# Substitutions in a nanobody directed against HypA

The target is the hydrogenase maturation factor HypA from Polaromonas naphthalenivorans.

Target sequence: MHEASLAGGILKLVEDAARREAFQRVTVLRLEVGQLAGVELRALKFALEAIAPGTALDGARLEFEEPAGQAWCMACSQTVPLAARGMACTGCGSYQLQPTGGTELRVMDMLVADE

Starting nanobody (VHH), numbered sequentially along the chain: QVQLVESGGALVQPGGSLRLSCAASGFTDSIRNVRWYRQAPGKEREWVAAINWRSGYTTYEDSVKGRFTISRDDARNTVYLQMNSLKPEDTAVYYCAATLRGDSTYSLRGLVPLHWGQGTQVTVSS

In silico complex, binder last:
Amino acid sequence: MHEASLAGGILKLVEDAARREAFQRVTVLRLEVGQLAGVELRALKFALEAIAPGTALDGARLEFEEPAGQAWCMACSQTVPLAARGMACTGCGSYQLQPTGGTELRVMDMLVADE
Amino acid sequence: QVQLVESGGALVQPGGSLRLSCAASGFTDSIRNVRWYRQAPGKEREWVAAINWRSGYTTYEDSVKGRFTISRDDARNTVYLQMNSLKPEDTAVYYCAATLRGDSTYSLRGLVPLHWGQGTQVTVSS
Repeated sequence: MHEASLAGGILKLVEDAARREAFQRVTVLRLEVGQLAGVELRALKFALEAIAPGTALDGARLEFEEPAGQAWCMACSQTVPLAARGMACTGCGSYQLQPTGGTELRVMDMLVADE
Repeated sequence: QVQLVESGGALVQPGGSLRLSCAASGFTDSIRNVRWYRQAPGKEREWVAAINWRSGYTTYEDSVKGRFTISRDDARNTVYLQMNSLKPEDTAVYYCAATLRGDSTYSLRGLVPLHWGQGTQVTVSS
């Protein structure tokens, strides 16, 4: 499953940080997952919760930011909102859209137990 | 502001031991962790070990685990790297670096620049 592989990658980033920054546990993990990132949030959340026990993510609260989708319309030369990939320009109905925002998939921040 | 000064680098024979010091001054209460890095000629700087400033929790790069020990003297603002069973491959300039607590003290993404010392040379040679 795509989200399970992403969860594994996120855990690796967290565990690498834990080694280099000398911490053992994350209390809050903040993720940025844009509307156009191609990620199903419920599946990602479930996958992260499933792999968390025994890791630096054990017991961590997961917080998600969902940046809105935006695209440049090549037909009418403007930036328009885009709720999902494959939808038409809200201004002119063209499908000639290039995403310009909402493609984020990253660890935004994490709060750690320092003591 | 935090300043870090390394010392203790020397020429040592293979199998020998050496202790490096990283003396911290300035706003040392803002330190979150201290790390040792090393850089051999013509190679990239690599992480060696880290210590959490308050808790004393330590971590090590795999190739030095069991041979190197990072520690902190609670009475002094100094972090040590005890290096045992030294090998020629350990020859490098050793740097200490610190990450400071950010605005919230909760972010450890490593986006804040590391505060570096000037380095101390360790040479392991017969």

All structures and changes in binding described here are computed, not measured.

## 1. Positions 55, 99, 107 and 108

The first design carries threonine in place of Ser55 in CDR2 and, in CDR3, alanine in place of Thr99, leucine in place of Ser107 and valine in place of Leu108. Predicted binding is slightly improved over the start, and this design becomes the baseline.

Whereas Ser107 only grazes target Asp109, Leu107 lies against target Glu21, Phe23, Met110 and Val112 and forms a backbone hydrogen bond with Met110. The other three positions make marginal contacts before and after. Covering this largely nonpolar patch may account for the gain, although no substitution is tested alone.

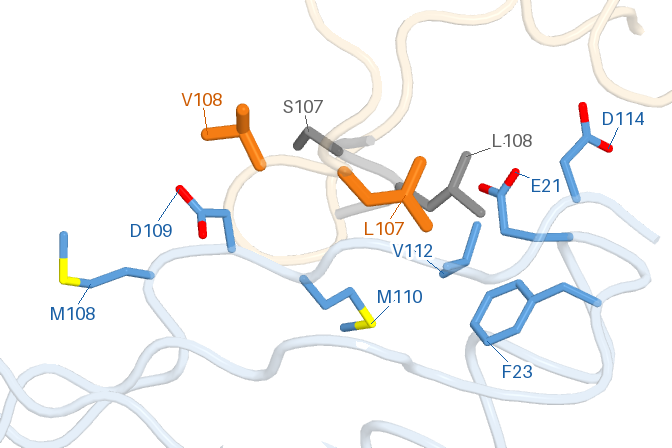
Leucine in place of Ser107 and valine in place of Leu108 near target Glu21, Phe23, Met110 and Val112, with old side chains gray, new ones orange and target residues blue. Only one of the repeated predictions is pictured each time, with dashes for its possible hydrogen bonds; only those that persist from model to model count as bonds in the text.

## 2. Positions 54, 110 and 111

With lysine in place of Arg54 in CDR2, and leucine in place of Gly110 and aspartate in place of Leu111 in CDR3, the design ranks higher and becomes the baseline.

Binder Leu110 reaches target Leu13, Val107 and Met110, where glycine had no stable contact. Lys54 gives up arginine's contact with target Asp114, and binder position 111 stays unengaged. The loop also shifts: binder Tyr106 trades its packing for a backbone hydrogen bond with target Val112, Leu107 moves onto target Asp109 and Leu111, and Val108 occupies the patch it leaves. The added hydrophobic contact and backbone pairing plausibly help, but the substitutions cannot be credited separately.

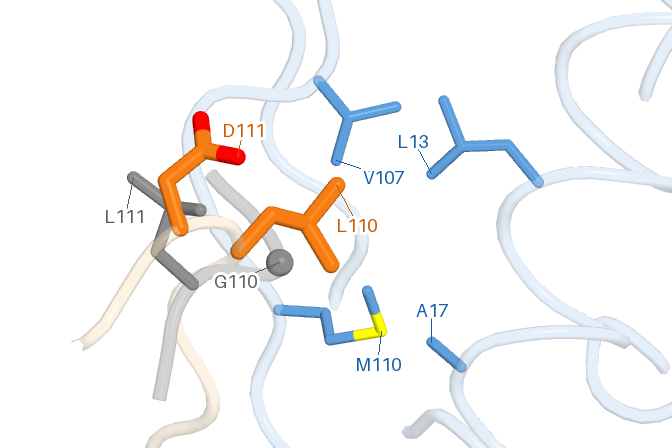
Leucine in place of Gly110 and aspartate in place of Leu111, with target Leu13, Ala17, Val107 and Met110.

## 3. Position 105

Arginine in place of Thr105 in CDR3 leaves predicted binding essentially unchanged, and the baseline stands. Threonine brushes target Asp114, while arginine rests against it and forms a salt bridge. The cost of desolvating and ordering a long, charged side chain may offset that attraction.

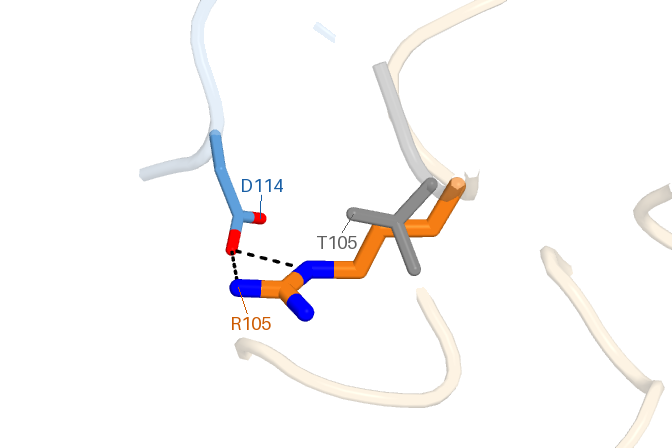
Arginine in place of Thr105, with target Asp114.

## 4. Positions 51 and 99

Lysine in place of Ile51 in CDR2, together with histidine in place of Ala99 in CDR3, reduces predicted binding. Neither is kept.

His99 turns a faint contact with target Glu21 into packing and a hydrogen bond, while position 51 stays at the margin of target Ala22. Elsewhere CDR3 gains some contacts, but Tyr106 loses its backbone bond to target Val112 and Leu107 leaves target Asp109. The bulkier histidine may displace the loop, or lysine may disturb a normally inward-facing site.

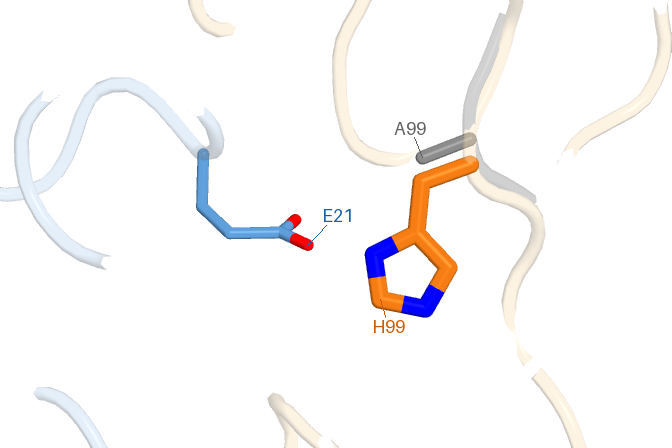
Histidine in place of Ala99, with target Glu21.

## 5. Positions 99, 102 and 104

CDR3 receives serine in place of Ala99, arginine in place of Gly102 and glycine in place of Ser104. The design ranks about level with the baseline and is not adopted.

Ser99 adds a hydrogen bond to target Glu21, and binder Arg32 and Arg101 form salt bridges with target Glu115. Positions 102 and 104 have no lasting target contact in either design. The added polar contacts apparently bring little net benefit.

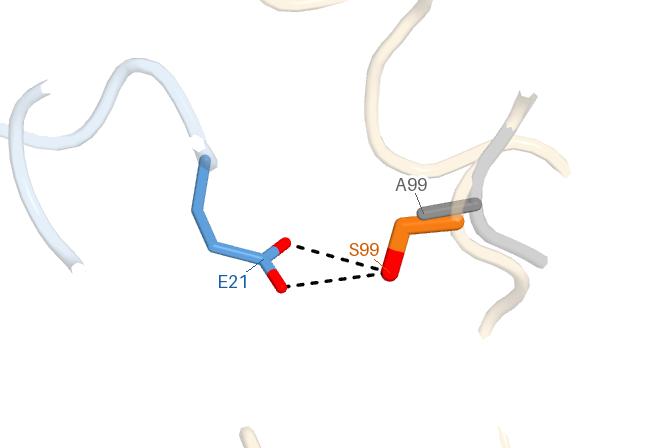
Serine in place of Ala99, with target Glu21.

## 6. Position 50

Glutamine in place of Ala50 in CDR2 greatly reduces predicted binding and is discarded. Alanine sits against target Arg20, whereas the glutamine design yields no reliable model of the complex. The site probably has room for a methyl group but not for a longer, polar side chain.

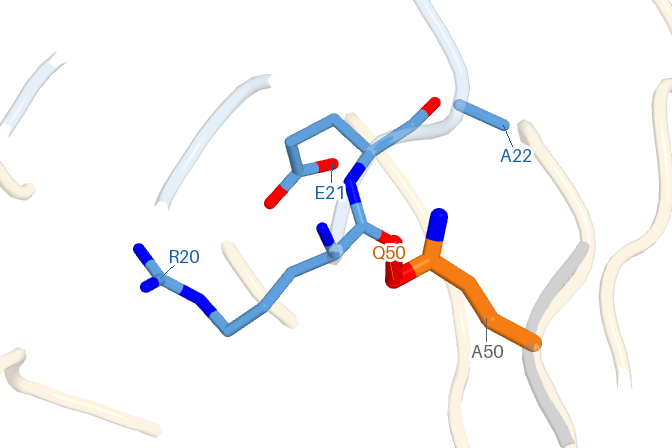
Glutamine in place of Ala50, with target Arg20, Glu21 and Ala22 and the old binder superimposed on the new pose.

## 7. Positions 105, 107, 108 and 110

This design has tyrosine in place of both Thr105 and Leu107, and phenylalanine in place of both Val108 and Leu110, all in CDR3. It ranks lower, so the baseline is retained.

Tyr105 makes only glancing contacts, and Tyr107 keeps target Leu111 while exchanging Asp109 for Glu115. Both phenylalanines reach target Ala17, but Phe108 lacks valine's contacts with target Phe23 and Val112. Despite new polar contacts elsewhere, Tyr106 loses its backbone bond to target Val112, and Ala50 separates from target Arg20. The rings together may be too bulky for the loop to lie flush.

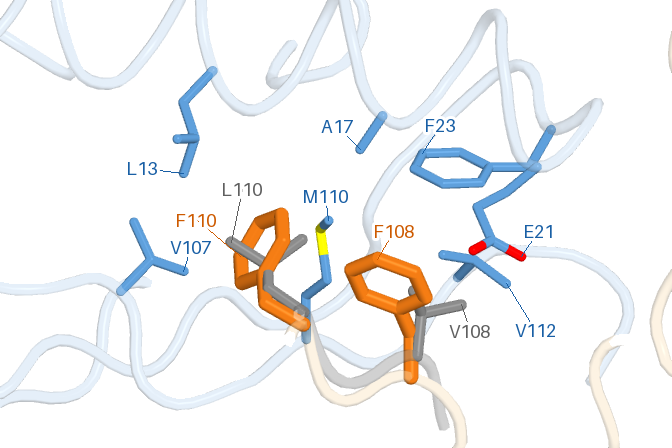
Phenylalanine in place of Val108 and Leu110, with target Leu13, Ala17, Phe23, Met110 and Val112.

## 8. Positions 51 and 54

With threonine in place of Ile51 and asparagine in place of Lys54, both in CDR2, predicted binding is about the same. The baseline stays.

Thr51, like isoleucine, only skims target Ala22, and Asn54 comes just within reach of target Asp114. Both look peripheral to the interface. A new salt bridge from binder Asp62 to target Arg19 brings no evident advantage.

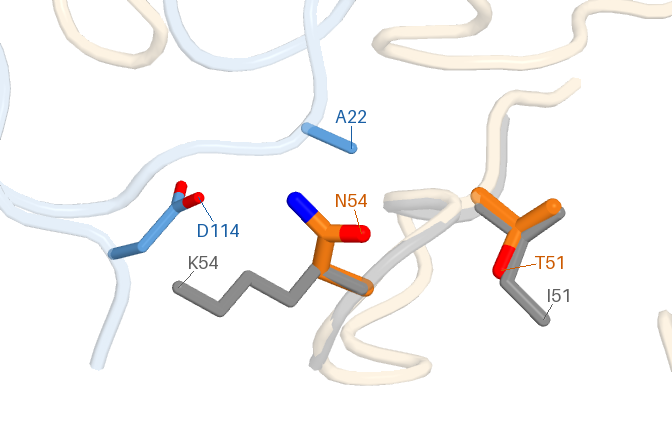
Threonine in place of Ile51 and asparagine in place of Lys54, with target Ala22 and Asp114.

## 9. Positions 50 and 51

Glutamine in place of Ala50 is paired with leucine in place of Ile51 in CDR2. The design ranks far lower and is dropped.

In the baseline, Ala50 meets target Arg20 and Ile51 grazes target Ala22; the new complex is too uncertain to assign contacts. Glutamine alone has a similar effect in design 6, so it is the likely cause, and the conservative change beside it offers no rescue.

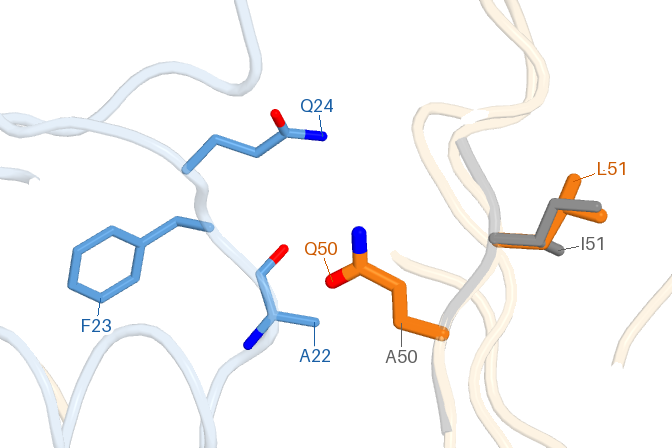
Glutamine in place of Ala50 and leucine in place of Ile51, with target Ala22, Phe23 and Gln24 and the old binder overlaid on the new pose.

## 10. Position 33

Arginine in place of Asn33 in CDR1 sharply reduces predicted binding and is not kept. Asparagine nestles against target Glu21, hydrogen bonding to both its backbone and its side chain. With arginine, the binder cannot be placed reliably. Although its charge complements glutamate, arginine is probably too long to reproduce the short amide's geometry.

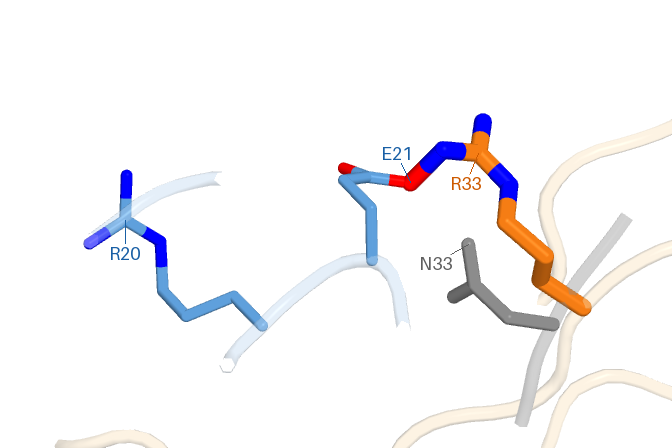
Arginine in place of Asn33, with target Arg20 and Glu21.

## 11. Positions 50, 52, 55 and 105

CDR2 takes tyrosine in place of Ala50, valine in place of Asn52 and arginine in place of Thr55, while CDR3 takes histidine in place of Thr105. The design ranks far lower, leaving the baseline intact.

The original residues contact target Arg20, hydrogen bond to the Ala22 backbone and lightly touch Asp114 and Glu115. No dependable binding mode emerges for their replacements. Crowding at position 50 would agree with designs 6 and 9, though the other substitutions may contribute.

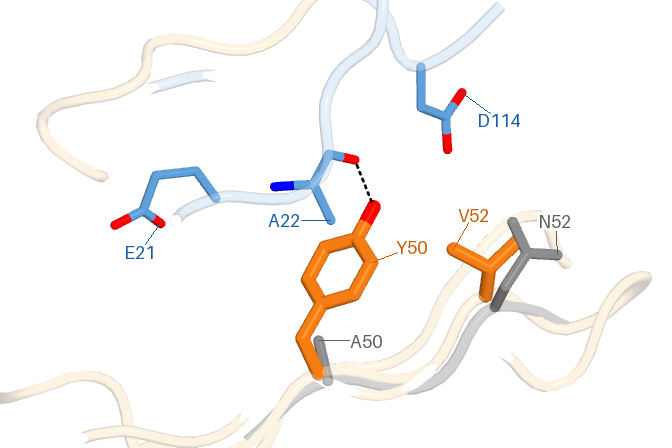
Tyrosine in place of Ala50 and valine in place of Asn52, with target Glu21, Ala22 and Asp114 and the old binder aligned to the new pose.

## 12. Positions 101 and 102

Proline in place of Arg101 and threonine in place of Gly102, both in CDR3, leave predicted binding effectively unchanged and are not carried forward. Neither position holds a stable target contact before or after, which may explain why even a rigid proline is tolerated.

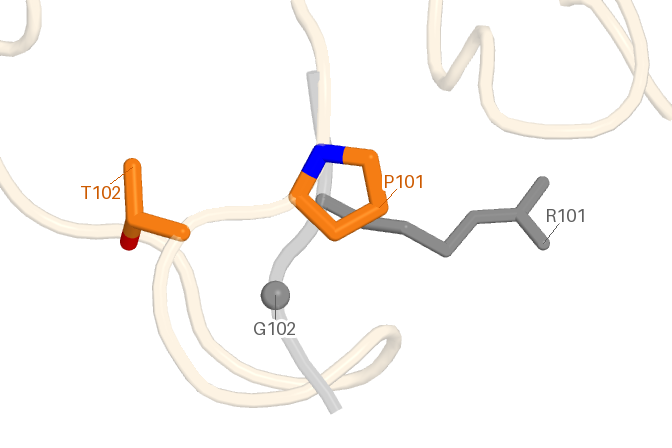
Proline in place of Arg101 and threonine in place of Gly102, with no target residue near enough to draw.

## 13. Positions 33, 99 and 107

Lysine in place of Asn33 in CDR1 accompanies arginine in place of Ala99 and tyrosine in place of Leu107 in CDR3. Predicted binding is reduced, and the baseline holds.

Lys33 retains the hydrogen bond to the backbone of target Glu21 but not to its side chain, which now forms a salt bridge with Arg99. Tyr107 preserves leucine's packing and adds a hydrogen bond to target Asp109. However, binder Arg35 and Ala50 both lose target Arg20, suggesting that two long side chains around Glu21 push this region apart.

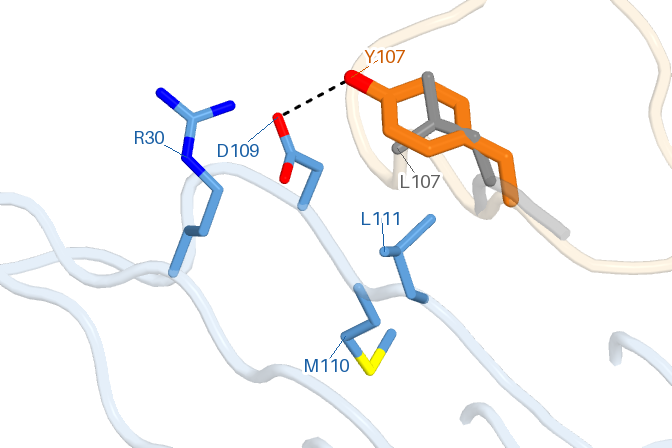
Tyrosine in place of Leu107, with target Arg30, Asp109, Met110 and Leu111.

## 14. Position 106

Asparagine in place of Tyr106 in CDR3 slightly improves predicted binding and enters the baseline. The backbone bond with target Val112 persists, and asparagine adds a hydrogen bond to target Asp114. The compact amide seems to reach this acidic neighbor without disturbing the pairing along the strand.

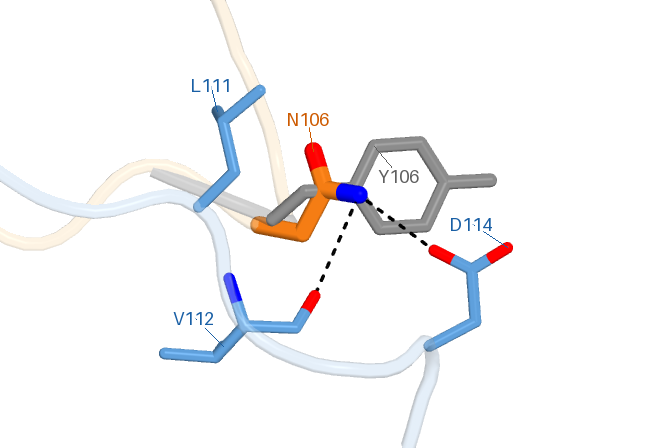
Asparagine in place of Tyr106, with target Leu111, Val112 and Asp114.

## 15. Positions 52 and 103

With serine in place of Asn52 in CDR2 and glycine in place of Asp103 in CDR3, the design ranks slightly higher and becomes the baseline.

Ser52 keeps only a faint contact with target Ala22, losing asparagine's hydrogen bond to its backbone, and position 103 is unengaged in both designs. These contacts do not explain the gain.

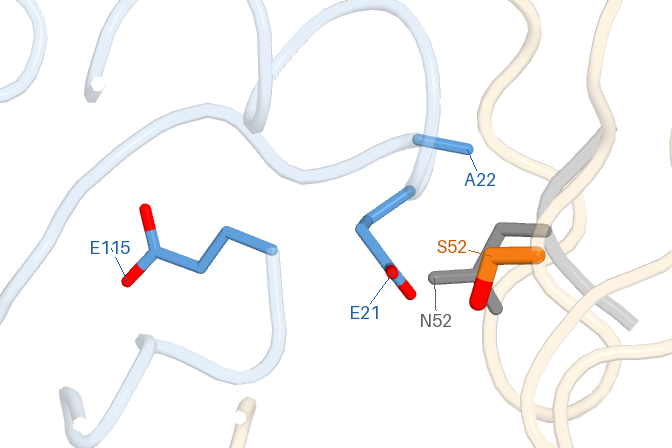
Serine in place of Asn52, with target Glu21, Ala22 and Glu115.

## Final design and target preferences

Design 15 is the best overall and ranks far higher than the start, with a confidently predicted interface. It combines the substitutions of designs 1, 2, 14 and 15.

Final sequence: QVQLVESGGALVQPGGSLRLSCAASGFTDSIRNVRWYRQAPGKEREWVAAISWKTGYTTYEDSVKGRFTISRDDARNTVYLQMNSLKPEDTAVYYCAAALRGGSTNLVRLDVPLHWGQGTQVTVSS

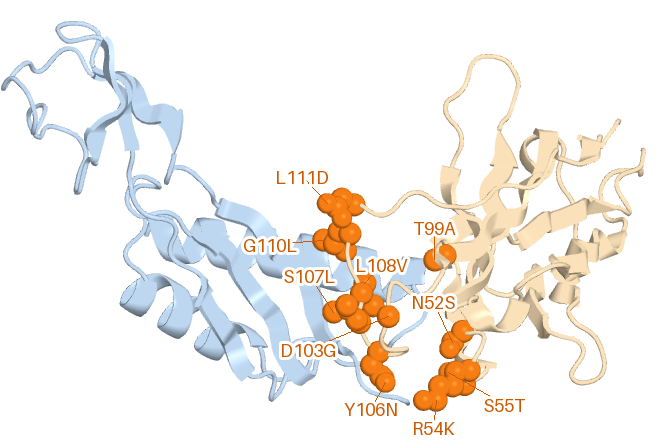
The final complex, with the target pale blue, the binder pale orange and side chains that differ from the start as orange spheres.

The predictions favor a close fit around target Arg19 to Gln24. Binder Asn33 supplies a short hydrogen-bonding side chain to target Glu21, Arg32 and Arg35 complement its charge, and a small Ala50 accommodates target Arg20. Binder Trp47, Tyr57 and Thr59 complete this surface but, like the two arginines, are never varied.

Along the target strand from Val107 to Val112, the predictions favor backbone pairing through binder positions 106 and 108, asparagine at 106, and aliphatic side chains at 107, 108 and 110. Binder Lys54, Thr55 and Asn106 meet target Asp114 just beyond it.

They most clearly disfavor larger side chains at binder positions 33 and 50. Bulky residues at 99 and multiple aromatic substitutions in CDR3 also appear unfavorable, though only combined substitutions support this. Extra salt bridges offer little predicted benefit by themselves, and designs that gain them while losing target Arg20 or the backbone bond to Val112 rank lower.